Substitutions in a minibinder against acetolactate decarboxylase

The starting design was a 69-residue minibinder modelled against acetolactate decarboxylase from Flavobacteriaceae. All structures and outcomes here came from computation, and none was measured at the bench.

Target sequence: MRILLAIIAVSSLALQSCKQETTDTVEGIKYAGALKDIMSGKLDSNIALNELKEVPNLYALGAMAGLKGEIQIFNSQPYNSRVTPEFLELDKDFDANATLLVYAQVPEWQEFSIPKAILTLKQFDDYLEYTAVQAGIDTNQPFSFMIEGYVRKIDWHIVDWDENNTNHSRESHMKSGLNGVLVEEDVEILGFYSKDHKGIYTHHDANWHMHFNAKDRNLAGHLDDLLLGEYMTLKLPKQ

Starting binder sequence: MKLKKALEELIKKGYLKVFKDKDGKPVSLIKPPSQKEAVKKFKNSEDYEKYKDVLDIFSDYFDYFEDFD

Backbone model:
């Protein structure tokens, strides 16, 4: 009698230890990890993507734990990008861990045609803030945005850090893995804007952080620079 | 000649290097310095006169590729 009860109790505990918790809603803009920690060499996981797999209308970007790839999620569809010695790879599941993740739930977007005169990231930055104000967004608070259409150019990277390299910096991280140029392709771009999150999820020289997914190629990653095409669309959250 | 088609021809002829996906499909151009030998091959080829103006169109795309200048 006593031995049988002990066996049942042990089995029940083992089954409970395998559970992973998830959430199905996100309020506002959330983040895990920080760029300043990455630059100091703290590359451990701060969130598992599986925790977010039940969130509808999820939009996210970040870096994989260990800086072993880039994370971008568009409408609850991941496009996790990694490199091997031989090729680029996209994984479209939630089976990755992030050392940095910025994410939001955006049920609905309002759309704006970007004027043809807006070509560069510098011109877009002014246009973004102006248009967000006209849309009733408080630009002193974080907000998400998207850009869609045929771009002239994206300079991009996918990080792939050597765990044995202890020389951490923005430059050394950007030089790890792959750096490339995408020319005249249909893309979706996700960004997060904040004046108050430099060194957390925006870089010191910008109020935003952007990743992309190429709609017609197996390529997604961190956006370093952009030349817009003629028929680009800005998306801002509909309140 | 449209820029994207011209780039595809240069890639096909080995004058520009690309990253490939796991299925071997081209996905993007490689940034310097890895392009140096492919561009040298292009400049010494019989195709140079046909496509040299593509590099001029590329000035904004290749401000990081000093080997073209």
């Amino acid at each position: 009698m006593r031995i049988l009860l002990a066996i049942i109790a042990v089995s029940s505990l083992a089954l409970q230890s395998c559970k992973q918790e998830t959430t199905d809603t996100v309020e506002g803009i959330k983040y895990a990890g920080a760029l300043k920690d990455i630059m100091s060499g703290k590359l451990d996981s701060n969130i598992a993507l599986n925790e977010l797999k039940e969130v509808p209308n999820l939009y996210a970007l970040g870096a994989m734990a260990g800086l072993k790839g880039e994370i971008q999620i568009f409408n609850s569809q991941p496009y996790n990008s990694r490199v091997t010695p031989e090729f680029l790879e996209l994984d479209k599941d939630f089976d990755a861990n992030a050392t940095l993740l910025v994410y939001a739930q955006v049920p609905e977007w309002q759309e704006f045609s970007i004027p043809k005169a807006i070509l560069t990231l510098k011109q877009f930055d002014d246009y973004l803030e102006y248009t967000a104000v006209q849309a009733g967004i408080d630009t002193n608070q974080p907000f998400s945005f998207m850009i869609e259409g045929y771009v002239r150019k994206i300079d991009w990277h996918i990080v792939d850090w050597d765990e044995n390299n202890t020389n951490h910096s923005r430059e050394s991280h950007m030089k790890s893995g792959l750096n490339g140029v995408l020319v005249e392709e249909d893309v979706e771009i996700l960004g997060f804007y904040s004046k108050d999150h430099k060194g957390i999820y925006t870089h010191h020289d910008a109020n935003w952080h952007m990743h992309f997914n190429a709609k017609d190629r197996n390529l997604a990653g961190h956006l370093d620079d952009l030349l817009l095409g003629e028929y680009m669309t800005l998306k801002l959250p509909k309140q | 000649m449209k820029l994207k088609k011209a780039l595809e021809e240069l890639i096909k002829k080995g004058y520009l290097k690309v990253f490939k996906d796991k299925d071997g499909k081209p996905v993007s151009l490689i940034k310097p310095p890895s392009q140096k030998e492919a561009v040298k091959k292009f400049k010494n080829s019989e195709d140079y006169e046909k496509y040299k103006d593509v590099l001029d169109i590329f000035s904004d795309y290749f401000d990081y590729f000093e080997d073209f200048d």

The binder lay across a patch made mostly of target strands. In its first helix, Leu3 and Leu7 rested on target Val183, and Lys4 formed a salt bridge with target Glu185. A long loop, including Phe19 to Lys31, hydrogen bonded to target Leu88, Trp156, Asn179, Val181, Arg217 and Asn218. Tyr61, in the fourth helix, met target Arg152 and Leu227. This design was the first baseline, and each candidate was made from and compared with the baseline of the moment.

With lysine 20 changed to valine, predicted binding fell sharply. Binder Lys20 had made a backbone hydrogen bond with target Leu88, and the candidate could not be placed reliably. Valine keeps the same backbone atoms, so the contacts alone did not explain the loss.

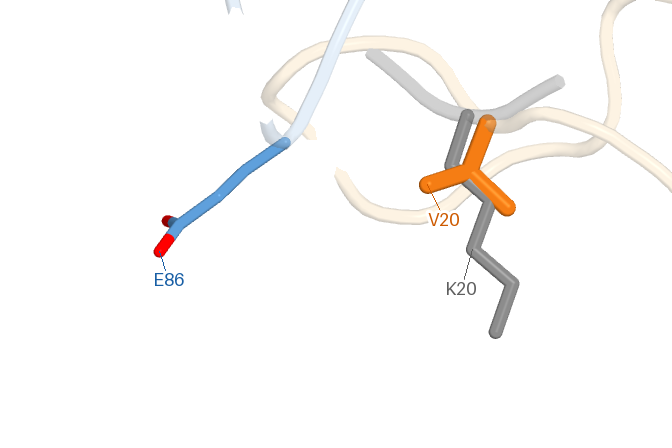
Lysine 20 to valine near target Glu86, with the old side chain gray, the new one orange and target residues blue. Each close-up shows one of several predicted models, with close polar atoms joined by dashes; a bond that most other predictions lack is treated as absent in the text.

The isoleucine 30 to valine variant showed better predicted binding and became the baseline. Binder Ile30 had only grazed target Asn179, and valine made no lasting contact. Binder Val27 gained contact with target Asn218, while Lys31 lost its backbone bond to target Asn179. The shorter side chain may have let the loop settle differently.

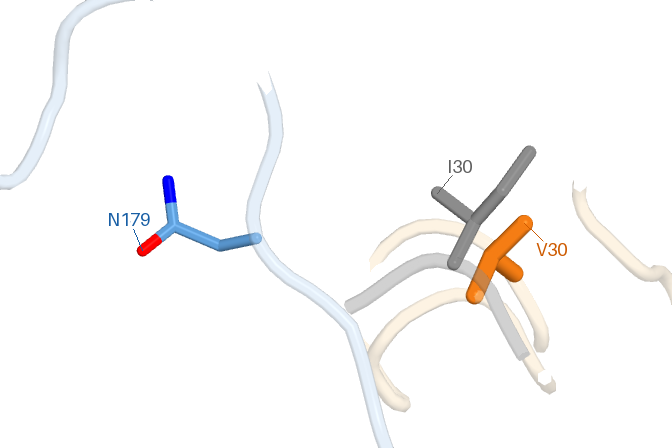
Isoleucine 30 to valine beside target Asn179.

Following the substitution of aspartate 21 to glycine, the modelled complex was far less stable. Binder Asp21 had hydrogen bonded to target Asn218, and without it no dependable pose emerged. Glycine has no side chain to accept that bond and may also have loosened the loop.

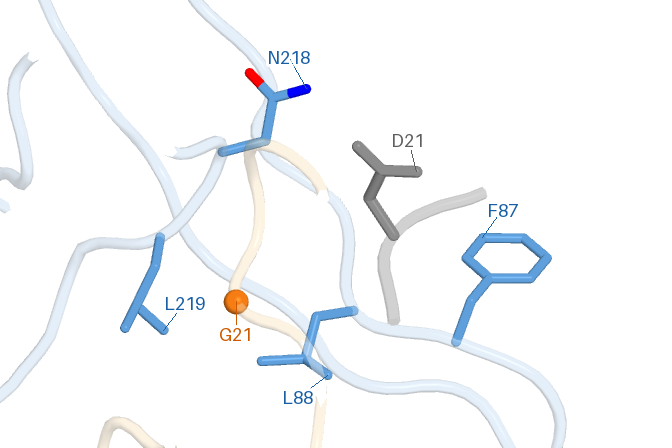
Aspartate 21 to glycine, laid onto the earlier pose, with target Phe87, Leu88, Asn218 and Leu219.

With leucine 7 changed to phenylalanine, computed binding dropped steeply. Binder Leu7 had made a hydrophobic contact with target Val183, and the candidate's placement was uncertain. The rigid ring was perhaps too bulky for that spot on the first helix.

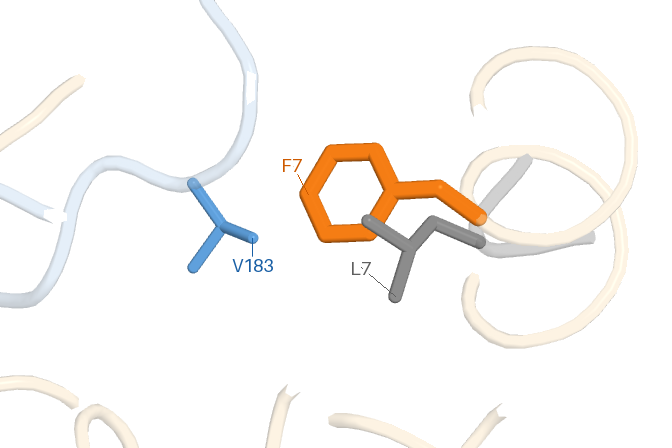
Leucine 7 to phenylalanine, laid onto the earlier pose, beside target Val183.

The valine 27 to isoleucine variant showed much poorer predicted binding. Binder Val27 had sat against target Leu88 and Asn218, whereas isoleucine held no consistent contact. The binder shifted, gaining some contacts elsewhere but losing the bonds from Lys20 to target Leu88 and from Asp21 to target Asn218. That one extra carbon did so much suggested a close fit.

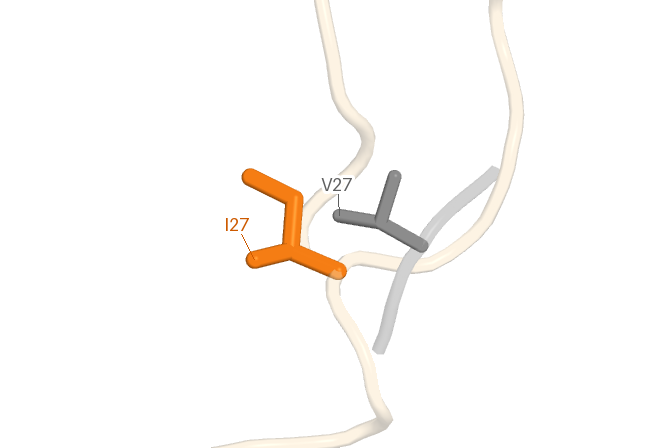
Valine 27 to isoleucine, with the old binder laid onto the new pose and no target residue near enough to draw.

Following the change of serine 28 to tryptophan, the modelled complex was less stable. Binder Ser28 had hydrogen bonded to target Trp156 and the backbone of Val181. Tryptophan only brushed target Val183, Glu185 and Arg217, and the binder moved, breaking its backbone bond from Lys20 to target Leu88. A large ring probably could not fit where the small hydroxyl had.

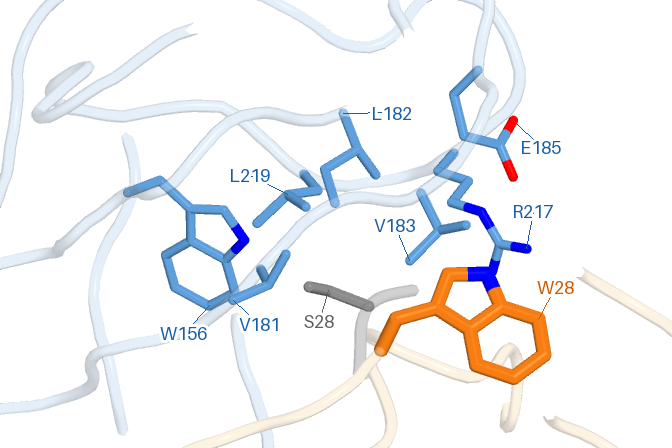
Serine 28 to tryptophan among target residues including Trp156, Val181, Val183, Glu185 and Arg217.

With lysine 31 changed to glutamate, predicted binding fell a long way. Binder Lys31 had lain along target Asn179, Gly180 and Val181, and the candidate found no trustworthy pose. The lysine had paired with target Asp155 in the starting design, so a negative charge may have been unwelcome, although that salt bridge was absent from this baseline.

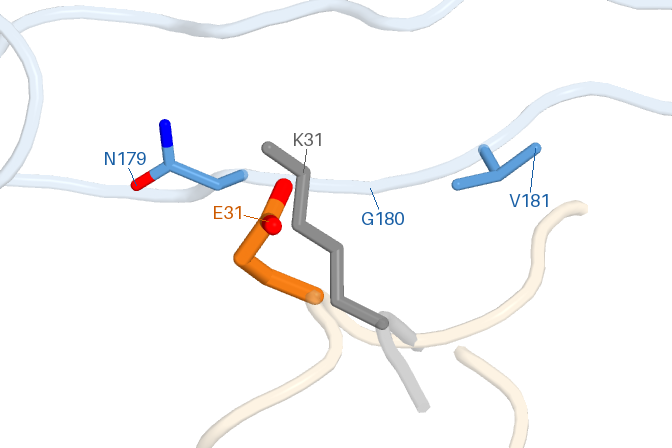
Lysine 31 to glutamate beside target Asn179, Gly180 and Val181.

The variant combining proline 32 to leucine with tyrosine 61 to phenylalanine showed better computed binding and was carried forward. Binder Pro32 had made no regular contact, whereas leucine reached target Leu178. Residue 61, now without its hydroxyl, moved from target Leu227 to Val181. Both new contacts joined hydrophobic side chains, a plausible source of the gain, but neither substitution was tested alone.

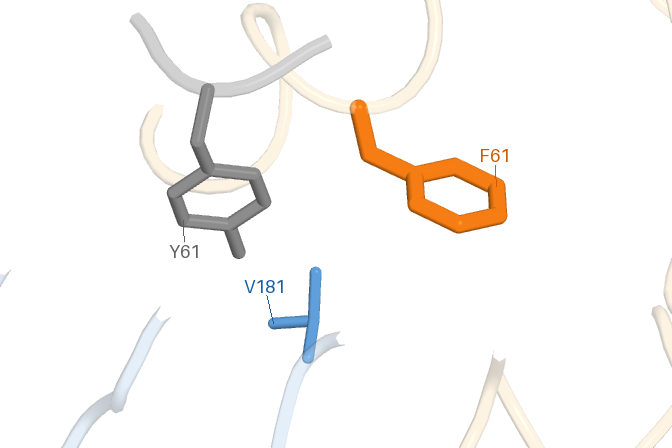
Tyrosine 61 to phenylalanine near target Val181, with the old binder laid onto the new pose.

Following lysine 31 to leucine together with isoleucine 57 to leucine, the predicted complex was much less stable. In the baseline, binder Lys31 had regained its backbone bond to target Asn179, and Ile57 had touched target Leu227 and bonded through its backbone to Lys153. The candidate could not be positioned with confidence. Losing the lysine again was a possible cause, but the two effects could not be separated.

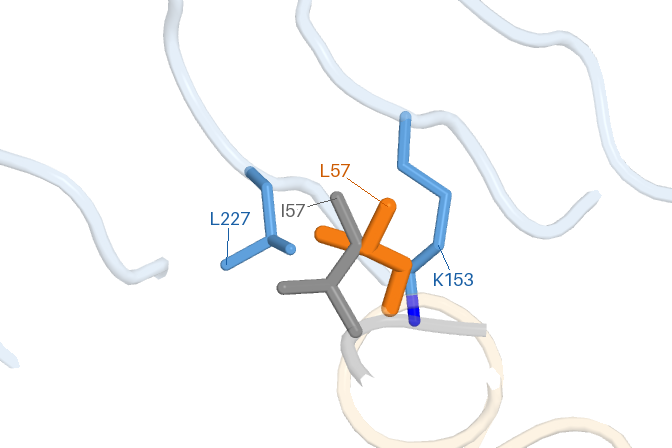
Isoleucine 57 to leucine beside target Lys153 and Leu227.

With phenylalanine 19 to histidine and phenylalanine 58 to isoleucine in place, predicted binding rose, giving a new baseline. Binder His19 kept the old ring's contacts with target Glu86, Phe87, Leu88 and Leu178, and its polar ring hydrogen bonded to the backbone of target Pro85. Binder residue 58 left target Val181 and Val183 for Lys153, while Leu29 came against target Val181. Either substitution could have been responsible.

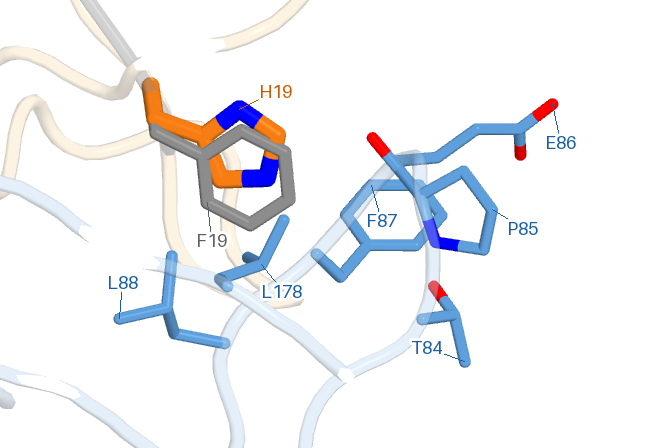
Phenylalanine 19 to histidine with target Thr84 to Leu88 and Leu178.

The histidine 19 to serine variant showed essentially unchanged predicted binding, and histidine was kept. Serine gave up the bond to target Pro85 and only skimmed target Leu88, Trp156 and Leu178, while binder Ile57 gained contact with target Arg152. Neither the ring nor its hydrogen bond appeared essential.

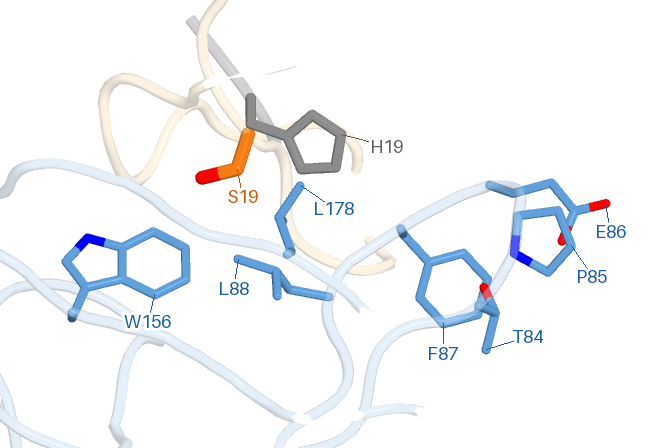
Histidine 19 to serine with target Thr84 to Leu88, Trp156 and Leu178.

Following lysine 20 to glutamate and valine 27 to glutamate, the modelled complex was less stable. Binder residue 20 lost its backbone bond to target Leu88. Residue 27 exchanged target Leu88, Asn218 and a backbone bond to Arg217 for contact with target Phe87, and binder Asp21 lost its bond to target Asn218. A carboxylate probably suited the valine's partly hydrophobic site poorly, though either substitution might have unseated the loop.

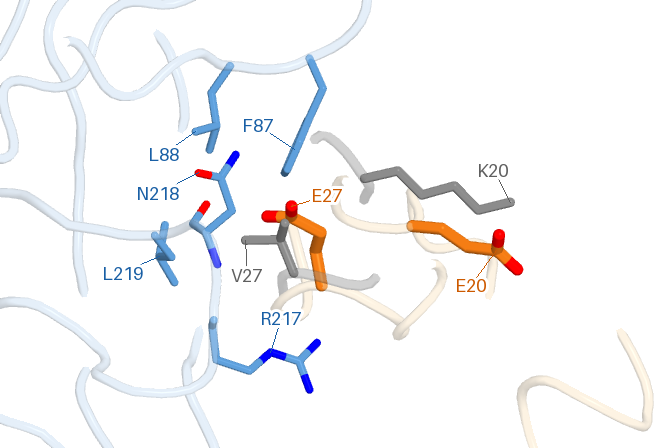
Valine 27 to glutamate and lysine 20 to glutamate with target Phe87, Leu88 and Arg217 to Leu219.

With leucine 3 changed to isoleucine, computed binding rose, and the candidate became the baseline. Binder Leu3 had touched target Val183 and bonded through its backbone to Glu184; isoleucine lay against both. The backbone of binder Lys4 also lost a bond to target Glu184. Branching nearer the backbone may have given a snugger fit that outweighed those losses.

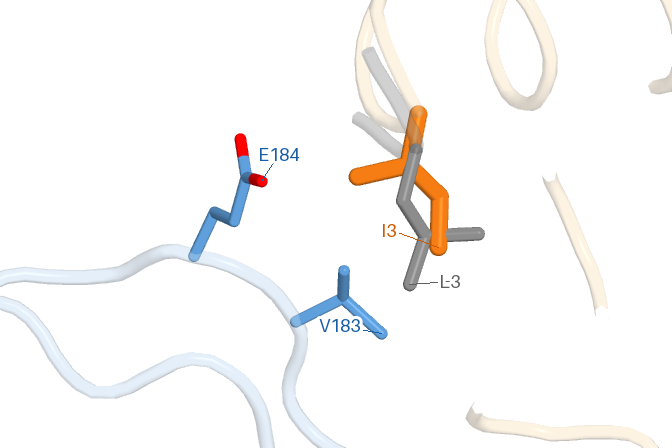
Leucine 3 to isoleucine beside target Val183 and Glu184.

The variant pairing valine 27 to threonine with phenylalanine 61 to leucine showed far poorer predicted binding. Binder Val27 had nestled against target Leu88 and Leu219 and bonded through its backbone to Arg217, but threonine, similar in shape and more polar, only grazed them. Binder Leu61 lost the ring's contact with target Val181 and scarcely reached Val183. Weaker hydrophobic contact at either site could have accounted for the drop.

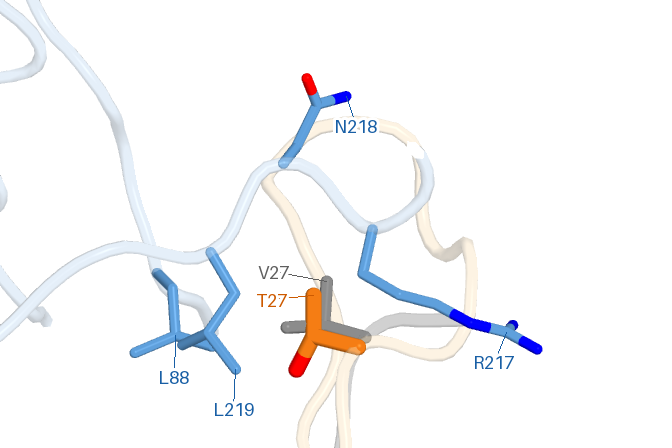
Valine 27 to threonine with target Leu88 and Arg217 to Leu219.

Following the substitution of aspartate 21 to phenylalanine, the computed complex was far less stable. The ring met target Phe87 and Leu219 but could not replace the hydrogen bond to target Asn218, and binder Lys20 lost its backbone bond to target Leu88. Together with the glycine result, this suggested that the aspartate helped hold the loop in place.

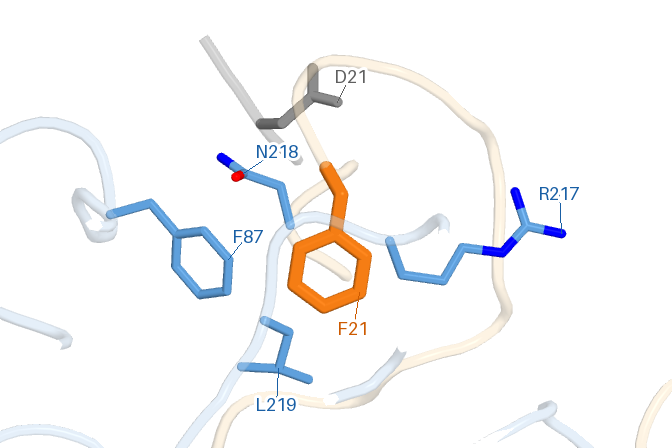
Aspartate 21 to phenylalanine with target Phe87 and Arg217 to Leu219, the old binder laid onto the new pose.

With histidine 19 changed to isoleucine, predicted binding stayed about level, and the baseline stood. Isoleucine kept contact with target Leu178 and traded Glu86 and Leu88 for Phe87. Binder Pro26 gained a backbone bond to target Arg217, while Val30 and Leu32 drew away from target Leu178. As with serine, the position seemed tolerant.

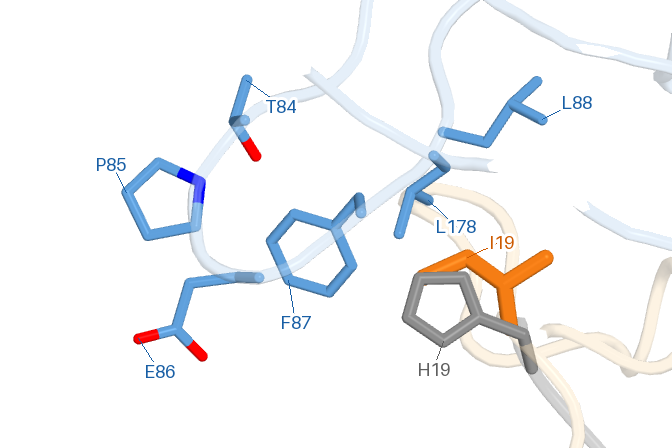
Histidine 19 to isoleucine with target Thr84 to Leu88 and Leu178.

The best design overall carried leucine 3 to isoleucine, phenylalanine 19 to histidine, isoleucine 30 to valine, proline 32 to leucine, phenylalanine 58 to isoleucine and tyrosine 61 to phenylalanine. It was predicted to bind far better than the starting design, with a confidently modelled interface.

Final binder sequence: MKIKKALEELIKKGYLKVHKDKDGKPVSLVKLPSQKEAVKKFKNSEDYEKYKDVLDIISDFFDYFEDFD

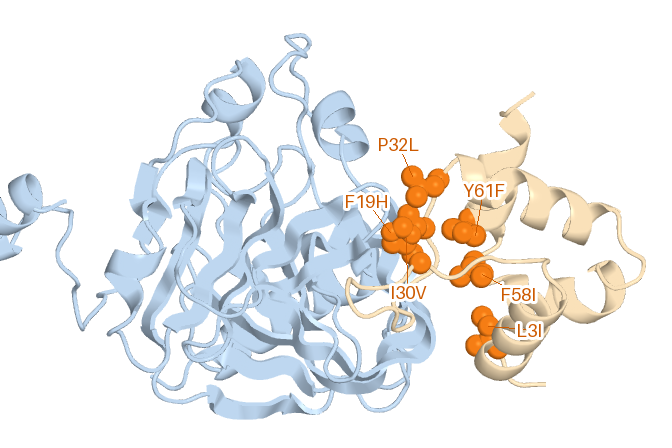
The final complex, with the target pale blue, the binder pale orange and the changed side chains as orange spheres.

The predictions favored a binder whose loop made backbone hydrogen bonds with target Leu88, Asn179 and Val181. Along that loop they favored aspartate at 21 for target Asn218, valine at 27 against target Leu88 and Leu219, a small hydroxyl at 28 for target Trp156 and Val181, valine at 30, and the lysines at 20 and 31. Position 19 accepted histidine, serine or isoleucine about equally.

Around the loop, they favored aliphatic side chains on target Val183, with isoleucine at binder position 3 and leucine at 7. Leu32 on target Leu178, Ile58 on target Lys153 and Phe61 on target Val181 also belonged to the favored design, though each had arrived in a pair. The predictions argued against large rings at 7, 21 or 28, glycine at 21, valine at 20, glutamate at 31 and extra bulk at 27. On evidence from paired substitutions only, they also discouraged polar or charged side chains at 27.